# Designing a minibinder against sesame caffeic acid 3-O-methyltransferase

The target was caffeic acid 3-O-methyltransferase from Sesamum.

Target sequence: MENMHQSNSNDNYKHGEDDEAGVLALAACVSHVFPMAMDAAIQLDLFQIIAKAGSGAQLSPSDIVSQLPTSNEGAAAVLDSLLRLLATHSLLTCSVSRLESGGIERRYGLAPAGKFFVGDENGVSFVQLQGPVSLLAKSEYSMKDAILEGGNFTEKLYGKSTYELLISKPEN

Starting binder sequence: MEDLTEEEIEQLIQVREYLIRAMNIYVFLDVILGDEELAEKIFKKMLKIALRKYKDNPRARELIKEQFEMVFGDDDEEFEKLAQ

The predicted pose of the binder on its target:
């Protein structure tokens, strides 16, 4: 189809409106990527790793990977994308410099909001609140099932003990 | 900051939310689909749309440029091409 007729048939009057609508539709499809990134950051203890480097520390993805139990040579690149997302959400700071090779190095520190995910002397932080919420998201029972089948959605999906944890210990 | 109109402040809120969406899309395309080239192409397109929409708000332009530099580094020539 792309080779049949490449004349500019209907691009002129729709490009701006279709572009914006397409972006909105794509954003709707992928809006859950941040919860996925937060879950990974919590499981990997990233906020604590950065905090332990000291006040004001700025760590590269390679600095952080060196503290993770992995030999994946691609880990730093994937982590860098996750860290940029956290920085865009104002949980981390990001500084950028250009390498002699022409590439880019990003370094990350804690932003004020990110400090809420670092454990205090008792290990208490927003990580404890986010953890139960992340477990709730992993259920096989879906919002579709709640609509079609009904019932006590929260208890059925997450079990009574998980539901009671979610509503009983908010550390805000 | 104190010299910003109510409209300009509202626009800054809108830009931040838009940039969050742009980075969500970037990370999905790059990490989940494994297509960094597409992620960069879509991201640049989204930044160009925002630069056009908020062309009269210098603070909004600063936010967009910061996000551009986070992804591509300090490259004023490339950024100005998007800002046209």
């Amino acid at each position: 189809m792309e080779n049949m007729h490449q004349s500019n048939s209907n691009d002129n009057y729709k490009h701006g409106e279709d572009d914006e609508a397409g972006v909105l539709a794509l954003a709707a499809c992928v809006s859950h990527v941040f919860p996925m990134a937060m879950d990974a950051a919590i499981q990997l203890d990233l906020f604590q790793i950065i905090a332990k480097a000291g006040s004001g520390a700025q760590l590269s993805p390679s600095d952080i990977v060196s503290q993770l139990p992995t030999s994946n040579e691609g880990a730093a690149a994937v982590l860098d994308s996750l860290l940029r997302l956290l920085a865009t959400h104002s949980l981390l700071t990001c500084s950028v410099s250009r390498l002699e090779s022409g590439g880019i190095e990003r370094r990350y520190g804690l932003a004020p909001a990110g400090k809420f995910f670092v454990g205090d002397e008792n290990g208490v932080s927003f990580v404890q609140l986010q953890g139960p919420v992340s477990l709730l998201a992993k259920s096989e029972y879906s919002m579709k099932d709640a609509i079609l089948e009904g019932g006590n959605f929260t208890e059925k999906l997450y079990g009574k003990s998980t539901y009671e944890l979610l509503i009983s210990k908010p550390e805000n | 900051m104190e010299d910003l109109t109510e409209e300009e402040i509202e626009q800054l809120i809108q830009v931040r939310e838009y940039l969050i969406r742009a980075m969500n899309i970037y990370v999905f395309l790059d990490v989940i689909l494994g297509d960094e080239e597409l992620a960069e192409k879509i991201f640049k397109k989204m930044l160009k749309i925002a630069l056009r929409k908020y062309k009269d708000n210098p603070r909004a332009r600063e936010l967009i440029k910061e996000q551009f530099e986070m992804v591509f580094g300090d490259d004023d020539e490339e950024f100005e091409k998007l800002a046209q």

All structures and binding effects were computed, not measured.

## Variant 1

Changing valine 27 to isoleucine and glutamate 69 to glutamine gave a variant that, in simulations, bound less favorably than the starting design. Binder Val27, in helix 1, had packed against target Val33 and Leu85, while Glu69, in helix 3, had only grazed target Val96. The variant could not be placed reliably on the target, so the cause was unclear. The start remained the working design.

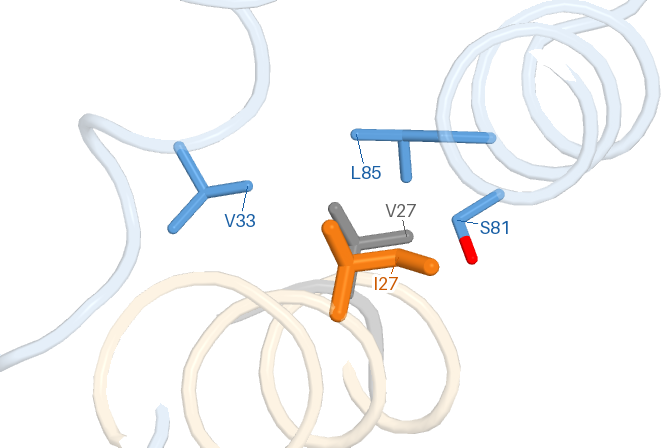
Valine 27 to isoleucine near target Val33, Ser81 and Leu85, with the old side chain gray, the new one orange and target residues blue. Here and below, any dashes link polar atoms that lie close in one sampled model; some don't hold up in repeat predictions, and the text doesn't count them.

## Variant 2

Once tyrosine 26 to histidine and glycine 73 to serine were introduced, predicted binding weakened. Binder Tyr26, in helix 1, had rested on target Arg84, and loop residue Gly73 had brushed target Val96, Arg98 and Ile104. No dependable complex emerged. A smaller ring or a less flexible loop could have been responsible, and both changes were dropped.

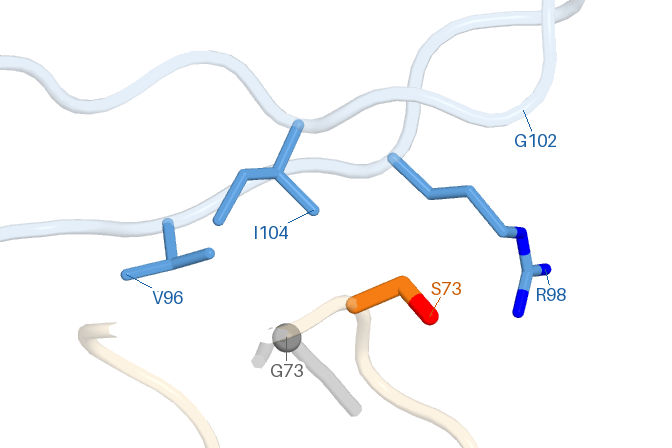
Glycine 73 to serine near target Val96, Arg98 and Ile104.

## Variant 3

Computed scoring placed isoleucine 20 to lysine with phenylalanine 28 to tyrosine above the working design. In helix 1, binder Ile20 had contacted target Thr88 and His89, whereas Lys20 kept only His89. Binder Tyr28 retained the packing on target Val30 and added Val33. Elsewhere, binder Lys53 gained a salt bridge to target Glu20. Broader aromatic coverage of the valines may have helped, although neither change was tested alone. Both were carried forward.

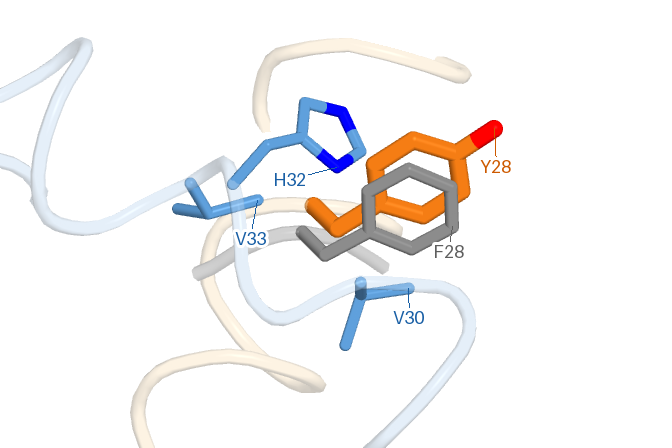
Phenylalanine 28 to tyrosine near target Val30, His32 and Val33.

## Variant 4

Once arginine 52 was changed to asparagine and glutamate 69 to phenylalanine, the predicted interaction was roughly preserved. Binder position 52, in helix 2, had no lasting target contact before or after, and Phe69 merely grazed target Val96, as glutamate had. The bridge from binder Lys53 to target Glu20 disappeared without evident cost. Neither change was kept.

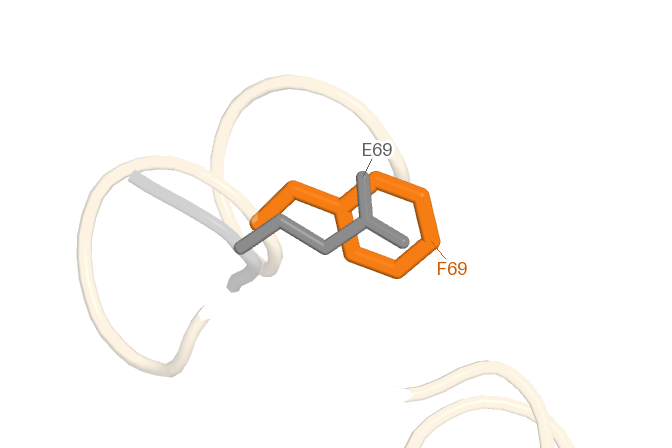
Glutamate 69 to phenylalanine, with no target residue near enough to draw.

## Variant 5

If glycine 73 to phenylalanine and aspartate 75 to threonine went ahead, the working design was expected to remain the better binder, so both were left out. In the binder's loop, Phe73 packed against target Val96, Ser97, Arg98 and Ile104 and made a backbone hydrogen bond to Arg98. However, binder Phe72 lost its own backbone bond to that arginine, and Thr75 lost the aspartate's light contact with it. Loop strain or the removal of a negative charge may have outweighed the extra packing.

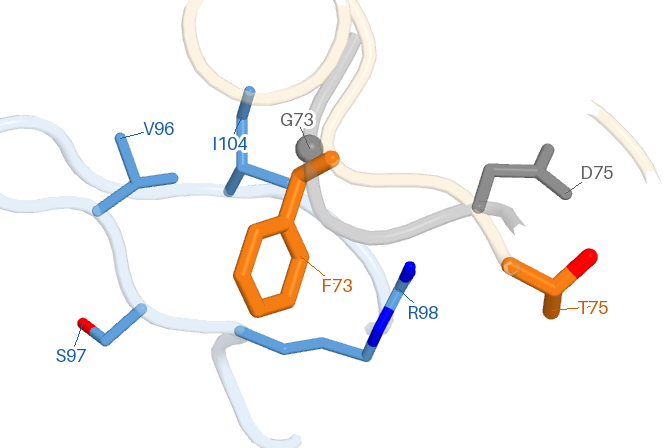
Glycine 73 to phenylalanine and aspartate 75 to threonine, with target Val96, Ser97, Arg98 and Ile104.

## Variant 6

In simulations, the variant with isoleucine 49 to leucine and arginine 52 to lysine bound about as favorably as the working design. In helix 2, binder Ile49 had packed against target Asp19, whereas Leu49 only skimmed Asp19 and Val23. Binder Lys52 just reached target Asn12. Both changes conserved side-chain character, which probably limited their effect, and neither was retained.

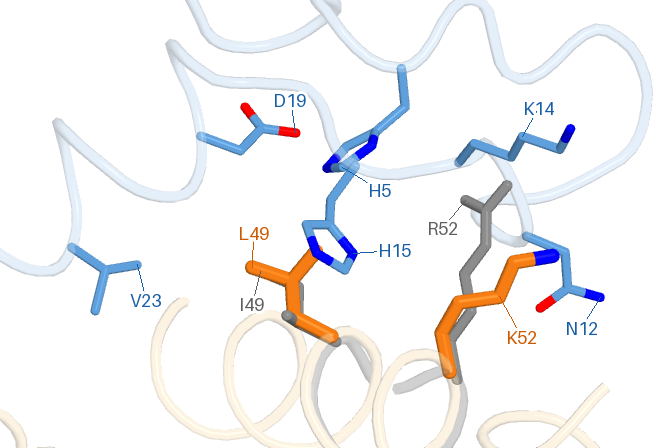
Isoleucine 49 to leucine and arginine 52 to lysine, with target residues including Asn12, Asp19 and Val23.

## Variant 7

With tyrosine 28 to leucine and glutamine 67 to methionine introduced, the design became a far weaker predicted binder. Binder Tyr28 had covered target Val30 and Val33, and Gln67, in helix 3, had packed against and hydrogen-bonded to target Thr88. No trustworthy binding arrangement was found. Losing the ring, the polar amide or both was a plausible cause, and the pair was discarded.

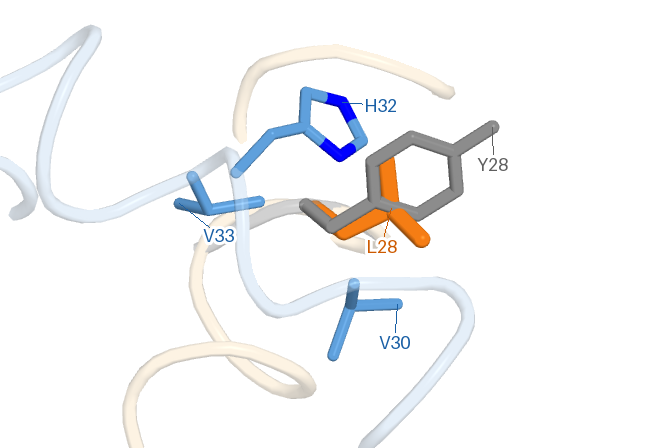
Tyrosine 28 to leucine near target Val30, His32 and Val33.

## Variant 8

Scoring of arginine 21 to leucine with arginine 52 to tyrosine put predicted binding below the working design. Binder position 21, in helix 1, still sat against target Ala27, and position 52 still lacked a stable partner. Binder Asn24 gained packing on target Val33, while Lys53 lost its bridge to target Glu20. That loss had been tolerated in variant 4, so the contacts did not clearly explain the decline. The working design stood.

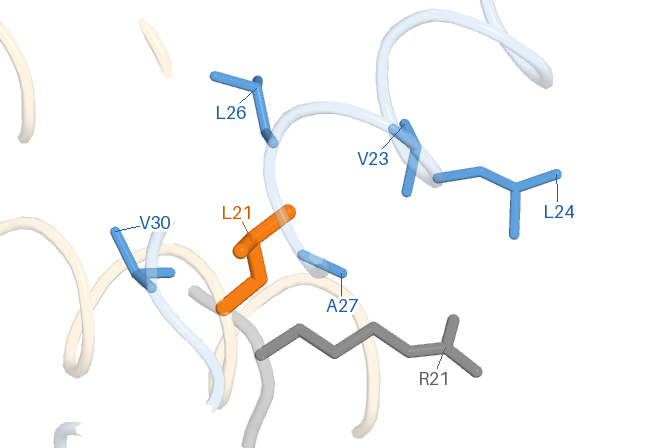
Arginine 21 to leucine near target Val23, Leu24 and Ala27.

## Variant 9

Once asparagine 24 was changed to leucine and glutamate 69 to methionine, the modelled interaction was severely undermined. Binder Asn24, in helix 1, had lightly touched target Val30, Ser31, Val33, Phe34, Leu85 and His89, while Glu69 had lain at the edge of target Val96. Leucine may have fitted poorly in the asparagine's enclosed site, but the complex was too uncertain to show this, and methionine could have contributed. Neither was kept.

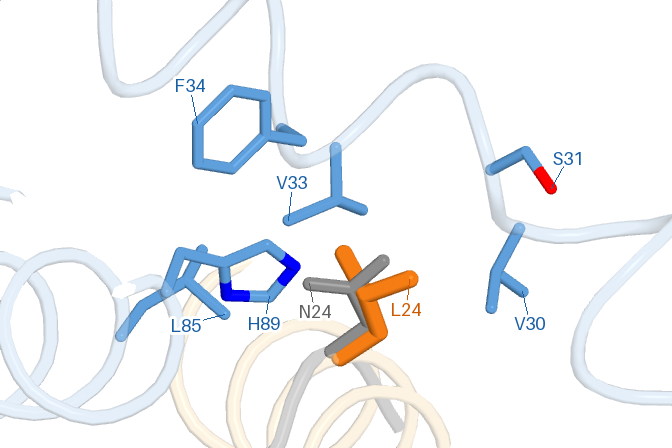
Asparagine 24 to leucine among target Val30, Val33, Phe34, Leu85 and His89.

## Variant 10

If isoleucine 25 to glutamate and glutamine 67 to phenylalanine went ahead, the working design was predicted to be much the better binder, and it was retained. Binder Ile25, in helix 1, had covered target Leu26, Ala27 and Val30, a nonpolar patch where burying a charge would probably be costly. Phenylalanine also could not supply binder Gln67's hydrogen bond to target Thr88. No credible model of the complex was available to separate these explanations.

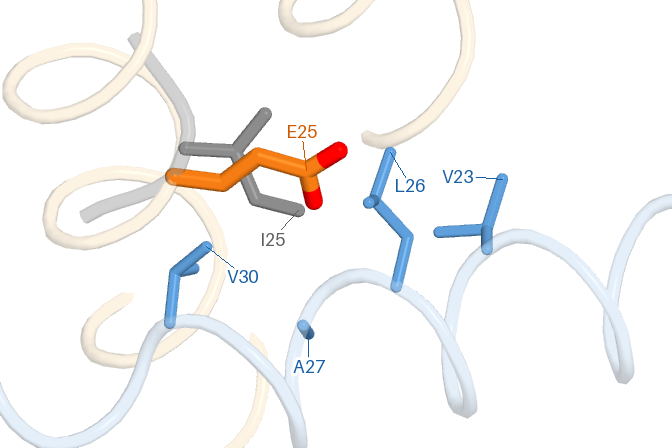
Isoleucine 25 to glutamate near target Leu26, Ala27 and Val30.

## Variant 11

In simulations, the variant with isoleucine 25 to valine and glutamate 69 to valine bound far more favorably than the working design. Binder Val25, though smaller, still covered target Leu26, Ala27 and Val30. Binder Val69 packed against target Val96, which glutamate and phenylalanine had only grazed. Binder Tyr18 also gained packing on target Leu24, and Lys45 regained the packing and salt bridge it had originally made with target Asp19. The compact nonpolar side chains may have let the helices settle better. Both were carried forward.

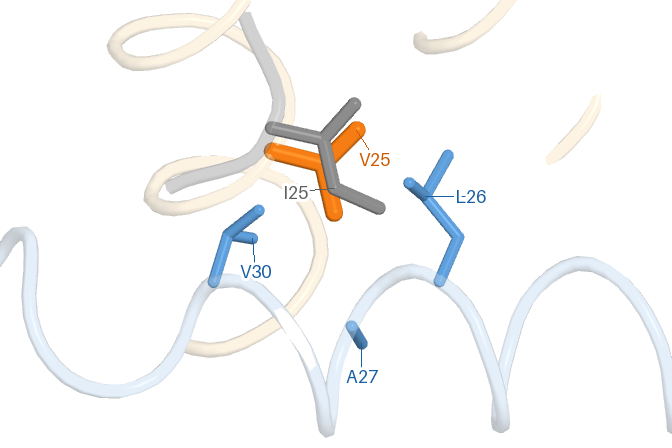
Isoleucine 25 to valine near target Leu26, Ala27 and Val30.

## Variant 12

Once valine 27 to glutamine and valine 71 to tyrosine were introduced, predicted binding became far weaker. Binder Gln27 kept the contacts with target Val33, Ser81 and Leu85 and added a hydrogen bond to Ser81. In helix 3, binder Tyr71 kept the backbone bond to target Arg106 and leaned on target Arg84, while binder Tyr26 lost its packing there. Burying an amide among nonpolar groups, or displacing Tyr26, may have cost more than the new bond returned. Both changes were dropped.

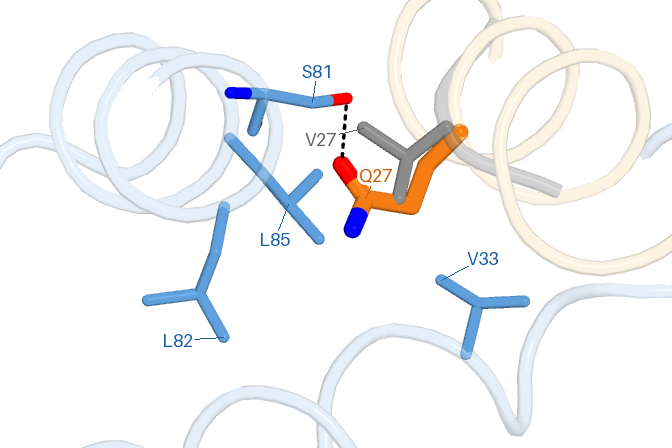
Valine 27 to glutamine near target Val33, Ser81, Leu82 and Leu85.

## Variant 13

Computed scoring put arginine 21 to lysine with isoleucine 32 to phenylalanine above the working design. Binder Lys21 kept the contact with target Ala27 and, unlike the earlier leucine, the positive charge. Farther along helix 1, Phe32 packed against target Met36, which isoleucine had scarcely reached. Aromatic rings pair well with methionine, offering a plausible reason for the gain. Both changes entered the working design.

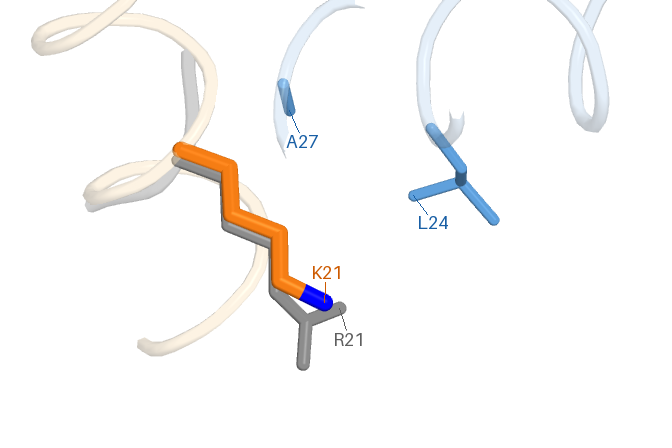
Arginine 21 to lysine near target Leu24 and Ala27.

## Variant 14

Changing lysine 20 to asparagine and aspartate 74 to tryptophan undermined the predicted interaction. Binder Asn20 still met target His89, and loop residue Trp74 only brushed target Arg98, as aspartate had. That arginine gained a backbone hydrogen bond with binder Gly73 and a salt bridge with binder Glu78, but binder Gln67 lost its packing on target Thr88. The loop may have gained its contacts at the expense of helix 3. Neither change was kept.

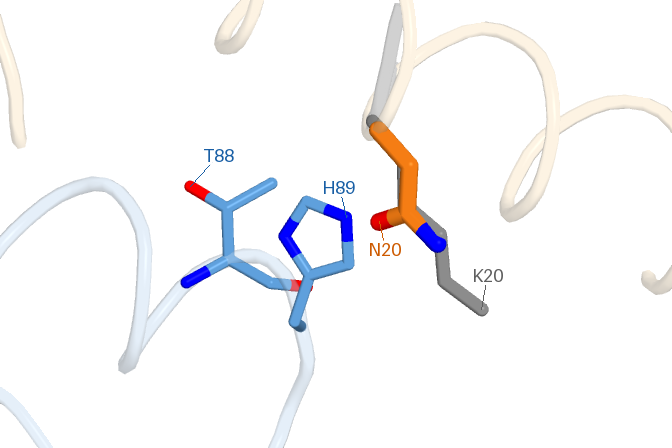
Lysine 20 to asparagine near target Thr88 and His89.

## Variant 15

If valine 27 to tyrosine and isoleucine 42 to tyrosine went ahead, the working design was predicted to be outperformed, and both were adopted. Binder Tyr27 kept target Val33, Ser81 and Leu85 and also reached Leu82, so bulk alone was unlikely to explain the results with isoleucine and glutamine. In helix 2, Tyr42 turned a glancing contact with target Leu26 into packing. Binder Asn24 gained packing on target Val33 and a hydrogen bond to His89, while binder Val25 lost its packing on target Val30. The rings' longer reach toward the leucines may have helped.

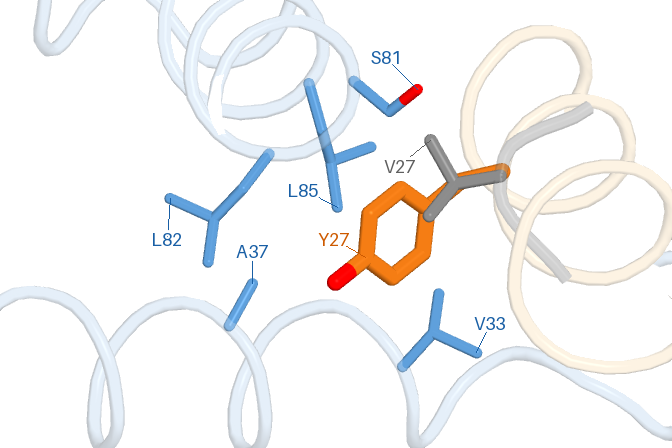
Valine 27 to tyrosine near target Val33, Ser81, Leu82 and Leu85.

## The final design

Variant 15 was the best overall and was predicted to bind far better than the start, with a confidently modelled interface. It had acquired Lys20, Lys21, Val25, Tyr27, Tyr28, Phe32, Tyr42 and Val69.

Final sequence: MEDLTEEEIEQLIQVREYLKKAMNVYYYLDVFLGDEELAEKYFKKMLKIALRKYKDNPRARELIKEQFVMVFGDDDEEFEKLAQ

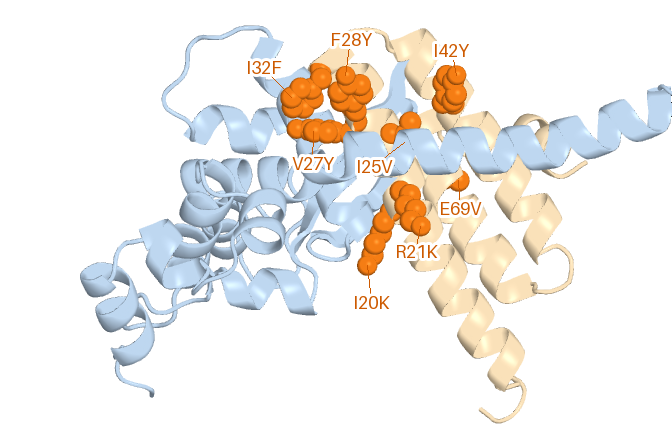
The final complex, with the target pale blue, the binder pale orange and side chains that differ from the start as orange spheres.

## What the target wanted from a binder

The predictions favored a largely nonpolar face on binder helix 1. It carried aromatic rings at 26, 27, 28 and 32, against target Arg84, Leu82 and Leu85, Val30 and Val33, and Met36, respectively. Binder Met23 lay against target Arg84, Leu85 and Thr88. Compact valines at binder 25 and 69 met target Ala27 and Val96, and a ring at binder 42 met target Leu26.

The favored polar contacts joined binder Asn24 to target His89, Asp30 to target Ser81 and Arg84, Gln67 to target Thr88, and Lys45 and Lys53 to target Asp19 and Glu20. The backbone of binder residues 70 to 72 bonded to target Arg106 and Arg98, and the preferred designs had lysine at 20 and 21.

The predictions disfavored variants that put a charge at binder 25, isoleucine or glutamine at 27, or leucine at 24, as well as those that replaced Tyr26, Gln67, Val71 or loop residues 73 to 75, or removed the ring at 28. Because every change came paired with another, these preferences remained inferences, and extra contacts alone did not ensure better predicted binding.